# A helical minibinder against a single-stranded DNA-binding protein

The target is the single-stranded DNA-binding protein of Bifidobacterium psychraerophilum, or possibly one domain of it: MSDNMFTTVGNLTADPEVRTTGSGGTVANFTVASSKRRYDRDRQQWVDGDALFMRCSAWDGKNSKLASHIGSSLSKGMRVLVTGELSQRSYQSREGEQRTVIELKVQEIGTALSKTATTPAAQDSTATPASSDPFAGGDGYADEY

The starting binder has 63 residues: SIIDDLEESAYVLIEIFENGGNREIAKKMFRDNREFVKDELKKYPGNERLKALIEKIEEYLSR

Predicted structure:
Amino acid sequence: MSDNMFTTVGNLTADPEVRTTGSGGTVANFTVASSKRRYDRDRQQWVDGDALFMRCSAWDGKNSKLASHIGSSLSKGMRVLVTGELSQRSYQSREGEQRTVIELKVQEIGTALSKTATTPAAQDSTATPASSDPFAGGDGYADEY
Amino acid sequence: SIIDDLEESAYVLIEIFENGGNREIAKKMFRDNREFVKDELKKYPGNERLKALIEKIEEYLSR
């Protein structure tokens, strides 16, 4: 059985951040916001469910430029399909505090076609706004690999 | 704080369990998260947030 493989589709909440780590690797970090509609029986209508905000990391390899290509190809608001391995990582903040984060280590990522009738350039009412991203403002998790 | 992080991690896993995907993956990750919470509870055995978090995690593991 695949170990902790997870797939989701959603929108980038901000431009990916690409950096070189202390170990010399190149990593791209970004967050994907996904939401599902559910039927609200009390209101007798479809409403947006809670959003999933998935922190993602992708790495360049010996013979691949996945992180670099994510940085050059993707930007805030773009709709993507991402699959990879879920993991929980512990790190120490710049202030020395022990921290932990759940992240998706990207194996594959692609742009996902818009499902609405409007053009891809139009704002999509199903997109989760970046302002509701609880990880906006950064907490240093991407600094400590 | 680590307690804030553990609560946020549980919320992510709840969303995966309820709305975003494979319940078995979420439960597997809940087991790992539970161990982190237990380790913190050993340091702070009276902490009500950590106790509540354990109970929440156990609730999802039983489903």

The site consists mostly of β-strands. Binder helix 1 runs from target R99 and T100, past I102, to F6, D50 and L52, while helix 2 meets target N4, L86, S87 and Q88. All structures and binding effects described here are computed, and none is measured.

## 1. G20->R, I25->L and N33->R

Binder G20, in a loop, has no steady target contact. On helix 2, I25 grazes target N4, M5, F6 and L86, and N33 grazes Q88. The variant is predicted to bind about as well as the start, which remains the running best.

R20 reaches target F6, S34, K36 and L52, L25 settles against N4, F6 and L86, and R33 hydrogen-bonds to Q88, T100 and the V101 backbone. Binder I16 loses target L52 and binder F36 loses Q88, which may offset these gains.

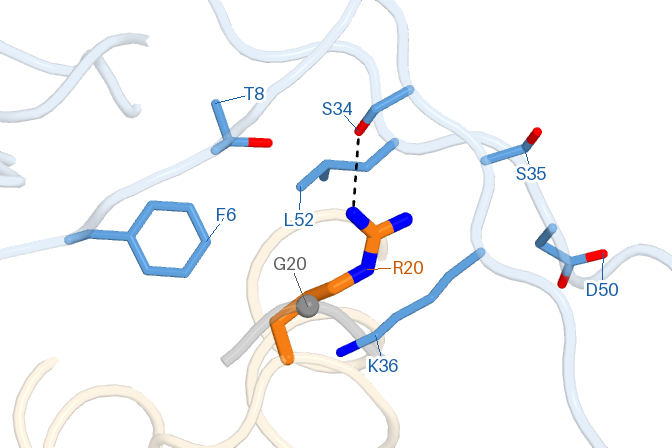
G20->R near target F6, S34, K36 and L52, with the old side chain gray, the new one orange and target residues blue. These views use one predicted model apiece and draw its polar contacts as dashes; a bond that most other predictions lack is treated as absent in the text.

## 2. E15->I

Binder E15, on helix 1, lies against target L52 and D50, close to the aspartate's like charge. The computed effect is favorable for binding, and the variant becomes the running best.

I15 contacts target K36, D50 and L52, and binder Y11 gains a hydrogen bond to D50. The mutation probably relieves charge repulsion while giving L52 a nonpolar partner.

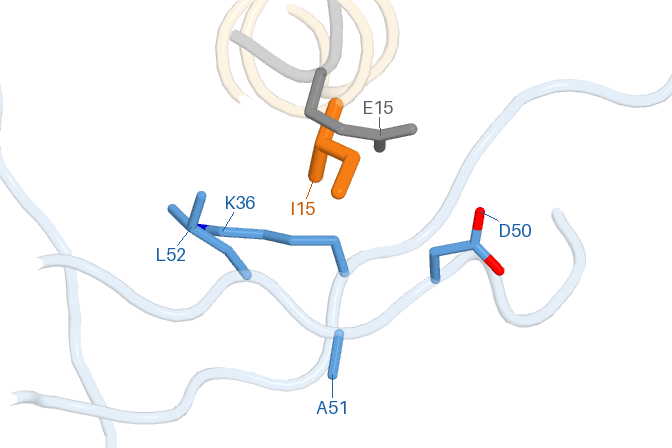
E15->I beside target K36, D50, A51 and L52.

## 3. K28->R

Binder K28, on helix 2, hydrogen-bonds to target N4 and the S2 backbone. The modelled verdict is neutral, and lysine stays.

R28 keeps the N4 bond and switches to the backbone of target D3. One long, positive donor appears to serve as well as the other.

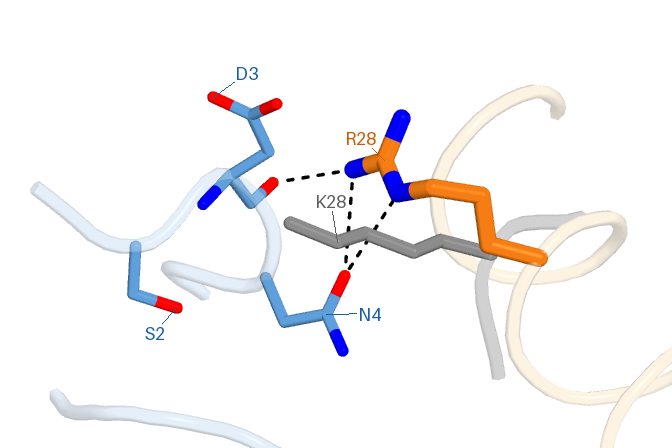
K28->R beside target S2, D3 and N4.

## 4. Y11->Q, I16->P and N19->L

On binder helix 1, Y11 hydrogen-bonds to target D50, I16 rests on F6 and L52, and N19 touches K36. Predicted binding is far worse than for the running best, and the variant is dropped.

The binder shifts. Q11 only brushes target L52, P16 retains just F6, and L19 meets K36 and L52. Proline lacks the backbone NH that a helix needs, making it the likeliest cause, though it is not tested alone.

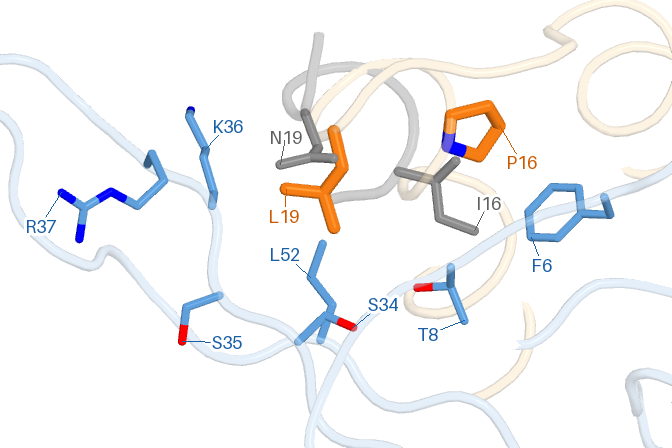
N19->L and I16->P near target F6, K36 and L52.

## 5. K28->Y

This mutation replaces the binder lysine that bonds to target S2 and N4 with an aromatic residue. The predicted effect on binding is neutral, leaving the running best unchanged.

Y28 lies against target D3 and N4 without those hydrogen bonds. Neither the bonds nor the positive charge seem essential here.

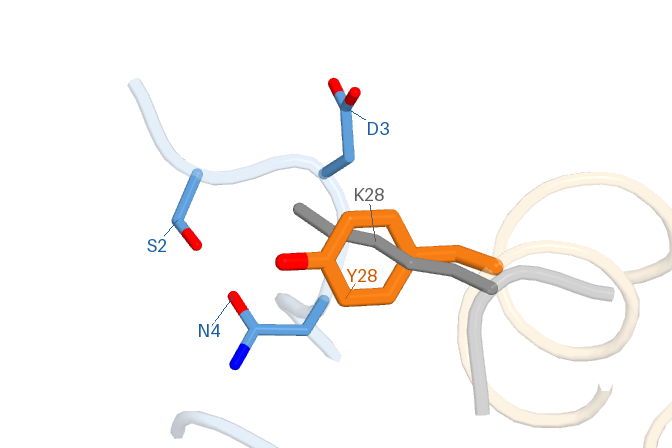
K28->Y beside target S2, D3 and N4.

## 6. S9->N and N19->Q

Binder S9 hydrogen-bonds to target Q88 and touches I102, while binder N19 leans on K36. The pair is computed to stabilize binding, and both mutations enter the running best.

N9 contacts target V101 and I102 and bonds to the I102 backbone, while Q19 stays on K36. An amide suits the exposed backbone of a strand, so N9 is a plausible source of the gain, but the two mutations are not separated.

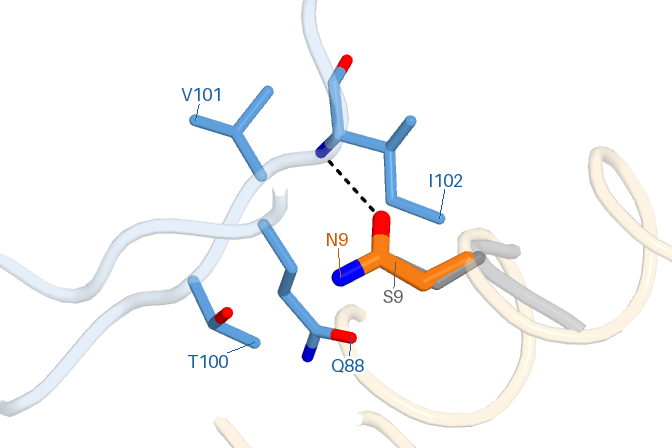
S9->N beside target Q88, T100, V101 and I102.

## 7. D5->S

Binder D5, early in helix 1, forms a salt bridge with target R99 and a hydrogen bond to the T100 backbone. The variant is predicted to be about equivalent to the running best and is not kept.

S5 preserves the T100 bond, and the binder's first two residues gain backbone hydrogen bonds with target E97, Q98 and R99. These may compensate for the lost salt bridge.

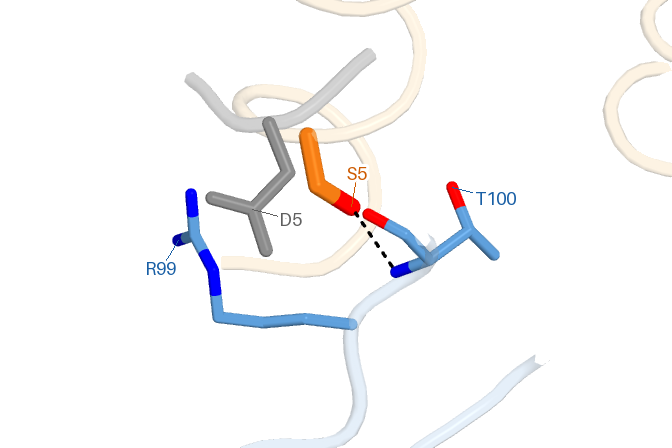
D5->S beside target R99 and T100.

## 8. I2->R and I15->V

Binder I2 covers target Q98, R99 and T100, and binder I15 covers D50, A51 and L52. The computed effect is strongly unfavorable, so both isoleucines stay.

R2 retains only Q98, and the shorter V15 loses A51. Packing thins at both ends of helix 1, and R2 may also be repelled by target R99. Either mutation could dominate.

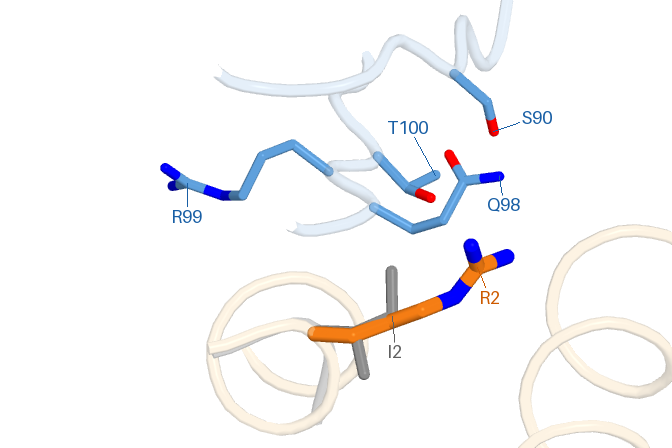
I2->R near target Q98, R99 and T100.

## 9. E8->K and D32->A

Binder E8, on helix 1, forms a salt bridge with target R55, and D32, on helix 2, skims Q88. The modelled verdict is neutral, and neither mutation is carried forward.

K8 has no lasting target contact, and A32 still skims Q88. The R55 bridge may be worth little, as is common for exposed ion pairs, or a new one between binder K28 and target D3 may replace it.

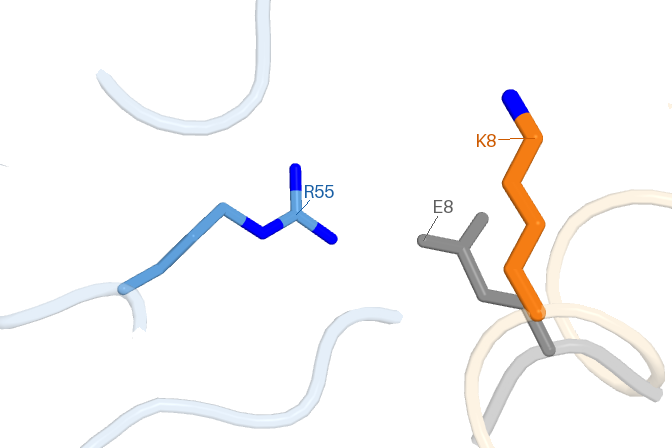
E8->K near target R55.

## 10. I16->M and F36->N

Binder I16 sits on target F6 and L52, and binder F36, on helix 2, sits on Q88. The variant is predicted to bind far worse than the running best and is discarded.

The binder moves, taking M16 to target N4 and L86 and leaving N36 with only glancing contacts. Binder D5 loses its bond to the T100 backbone. Reshaping one nonpolar contact while removing another probably unseats the helices.

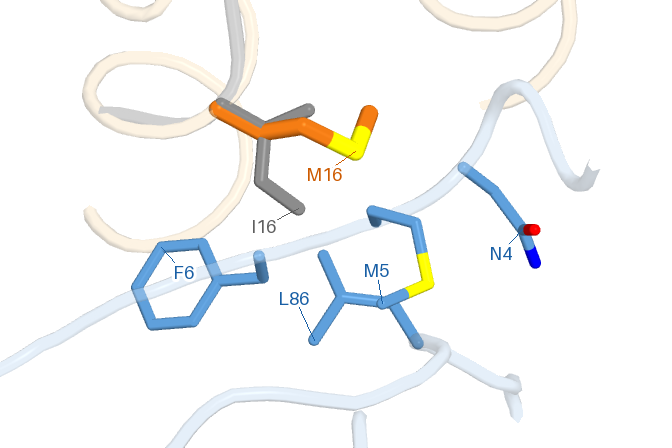
I16->M near target N4, F6 and L86, with the old binder laid onto the new pose.

## 11. K28->R and F36->I

On binder helix 2, K28 hydrogen-bonds to target N4 and F36 contacts Q88. The expected effect on binding is neutral, and the running best stands.

R28 bonds to target N4 and the D3 backbone, while I36 lightly touches Q88, S90 and T100. Position 36 apparently does not require an aromatic ring.

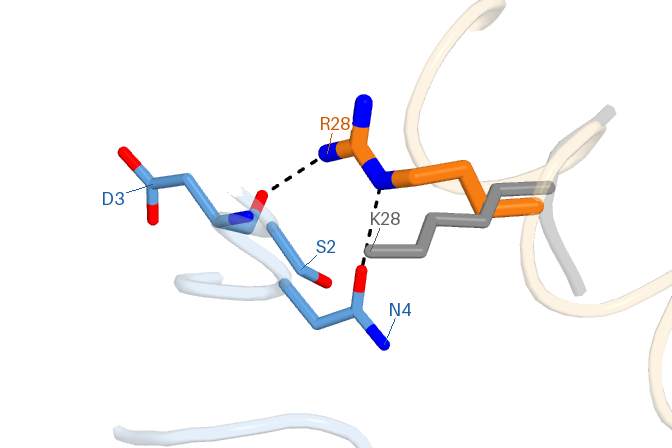
K28->R beside target S2, D3 and N4.

## 12. L6->E

Binder L6, on helix 1, rests against target T100. The mutation is computed to destabilize binding severely, and leucine is retained.

E6 still touches T100, while binder Y11 loses its bond to target D50 and binder I25 leaves N4. These changes hardly explain so large a loss. A likely cost is stripping water from a carboxylate that has no positive partner.

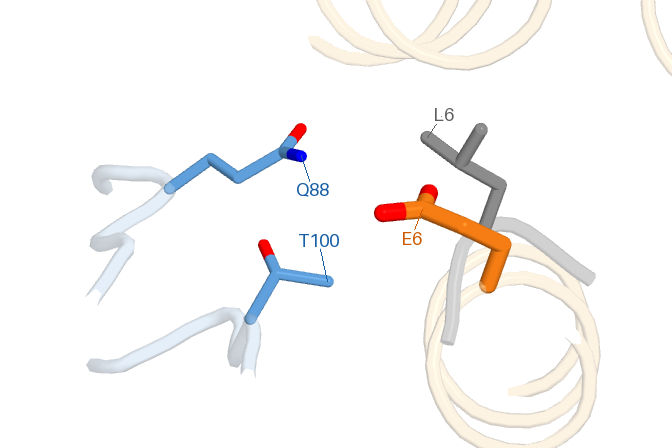
L6->E beside target Q88 and T100.

## 13. V12->L, I16->V and F36->N

Binder V12, on helix 1, just reaches target L52 and M54. Binder I16 contacts F6 and L52, and F36 contacts Q88. Predicted binding is worse than for the running best, which is kept.

L12 fills space against target L52, M54 and I102, but V16 trades L52 for L86, and N36 makes only faint contacts. The smaller side chain at 16 or the polar one at 36 may outweigh the added packing.

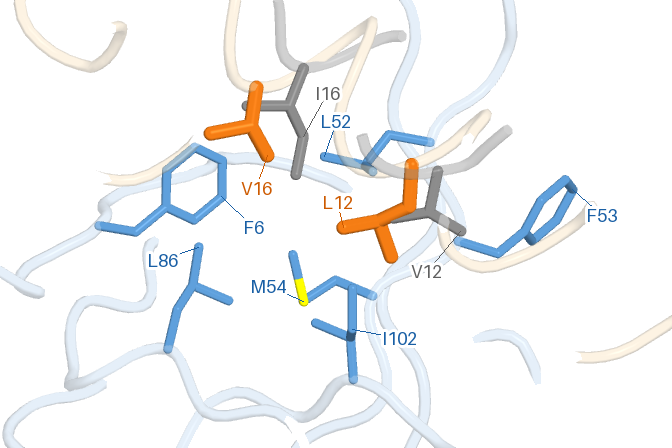
I16->V and V12->L among target F6, L52, M54, L86 and I102.

## 14. S1->A, I15->L and N22->D

Binder S1 grazes target R99, I15 spans D50, A51 and L52, and the loop residue N22 touches F6. The computed effect is unfavorable, and the variant is set aside.

A1 remains peripheral, L15 keeps only L52, and D22 leaves F6. Leucine may fit less well than the β-branched isoleucine, and a charge is a poor partner for the F6 ring, but their shares are unknown.

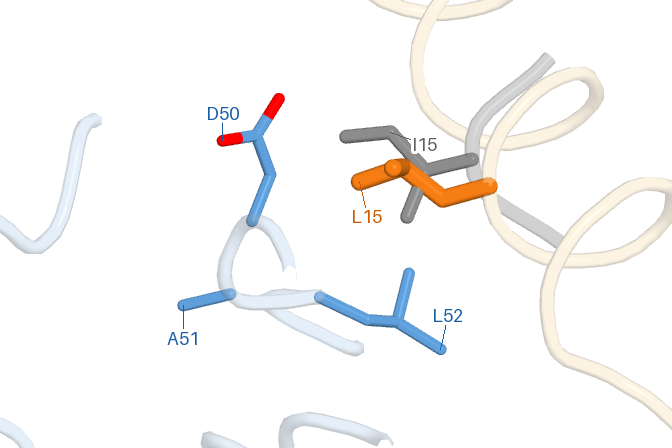
I15->L beside target D50, A51 and L52.

## 15. K28->H and M29->L

Binder K28 bonds to target N4, and its neighbor M29 lies across L86, S87 and Q88. The modelled verdict is neutral, so the running best is unchanged.

H28 only brushes N4, again suggesting a tolerant position. L29 loses Q88 but keeps L86 and S87, so a similarly sized aliphatic side chain seems adequate.

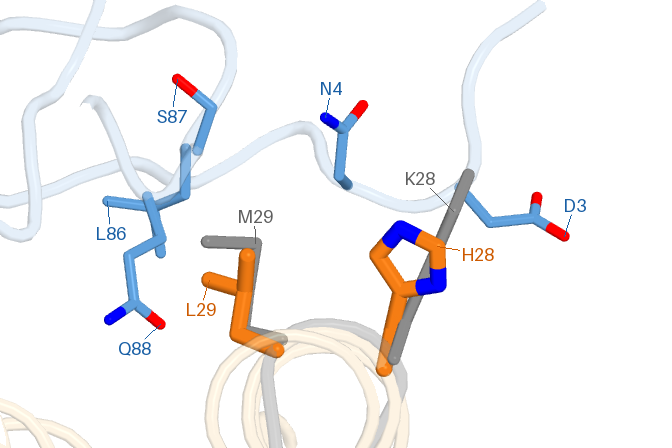
M29->L and K28->H near target N4, L86, S87 and Q88.

## 16. D5->E, I25->W and M29->W

Binder D5 engages target R99 and T100, I25 touches N4, and M29 covers L86, S87 and Q88. The prediction is far worse than for the running best, and the variant is rejected.

The binder cannot be placed reliably, so its new contacts are unknown. Two tryptophans a helical turn apart may be too bulky, though the longer E5 could also contribute.

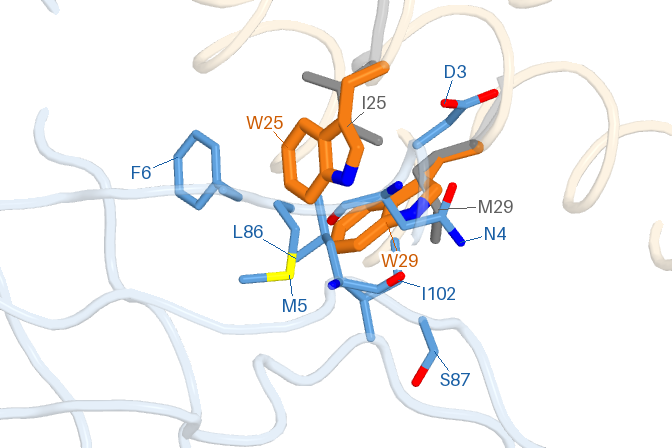
M29->W and I25->W near target N4, F6, L86 and S87, with the variant laid onto the earlier design's pose.

## 17. I25->L, N33->T and F36->I

Along binder helix 2, I25 touches target N4, N33 hydrogen-bonds to Q88, and F36 lies against Q88. The predicted effect is favorable, and all three mutations join the running best.

L25 reaches target N4, F6 and L86, T33 and I36 maintain the Q88 contacts, and binder N9 gains a bond to T100. Wider nonpolar packing by L25 is a plausible reason. However, L25 and I36 each appear in earlier neutral variants, so the gain may depend on the combination.

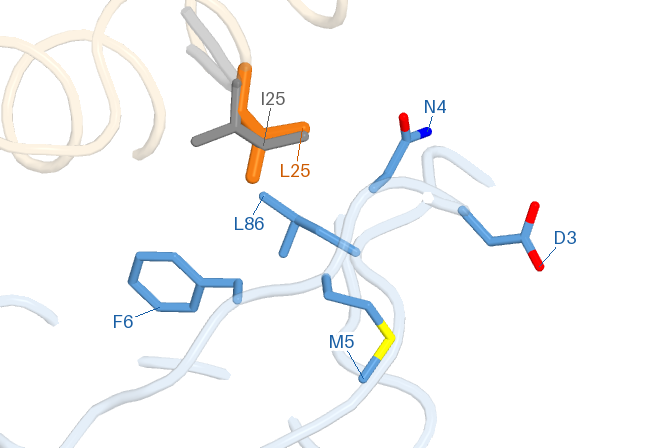
I25->L beside target N4, F6 and L86.

## The final design and what the target favors

The best design overall carries S9->N, E15->I, N19->Q, I25->L, N33->T and F36->I. It is predicted to bind far better than the start, with a confidently modelled interface: SIIDDLEENAYVLIIIFEQGGNRELAKKMFRDTREIVKDELKKYPGNERLKALIEKIEEYLSR

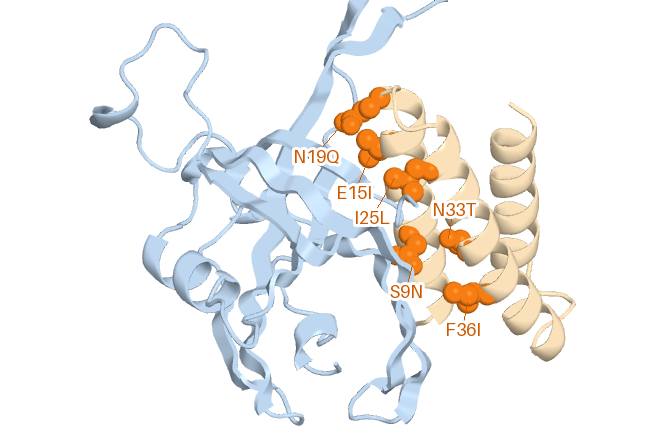
The final complex, with the target pale blue, the binder pale orange and side chains that differ from the start as orange spheres.

The predictions favor medium-sized nonpolar side chains over the target's strands. The clearest evidence, from single mutations, supports binder L6 against target T100 and binder I15 against D50, A51 and L52. Combined mutations also point to binder I2 on target Q98 to T100, I16 on F6 and L52, L25 on F6 and L86, methionine or leucine at 29 on L86 and S87, and isoleucine or phenylalanine at 36 near Q88.

The favored polar contacts are short. Binder N9 bonds to the target I102 backbone, aspartate or serine at 5 to the T100 backbone, and binder T33 to Q88. Binder position 28 is permissive, and the salt bridges to target R55 and R99 appear replaceable.

The predictions argue against glutamate at binder positions 6 and 15. Less directly, they discourage arginine at 2, proline within helix 1, reshaping I15 or I16, asparagine at 36, and paired tryptophans at 25 and 29.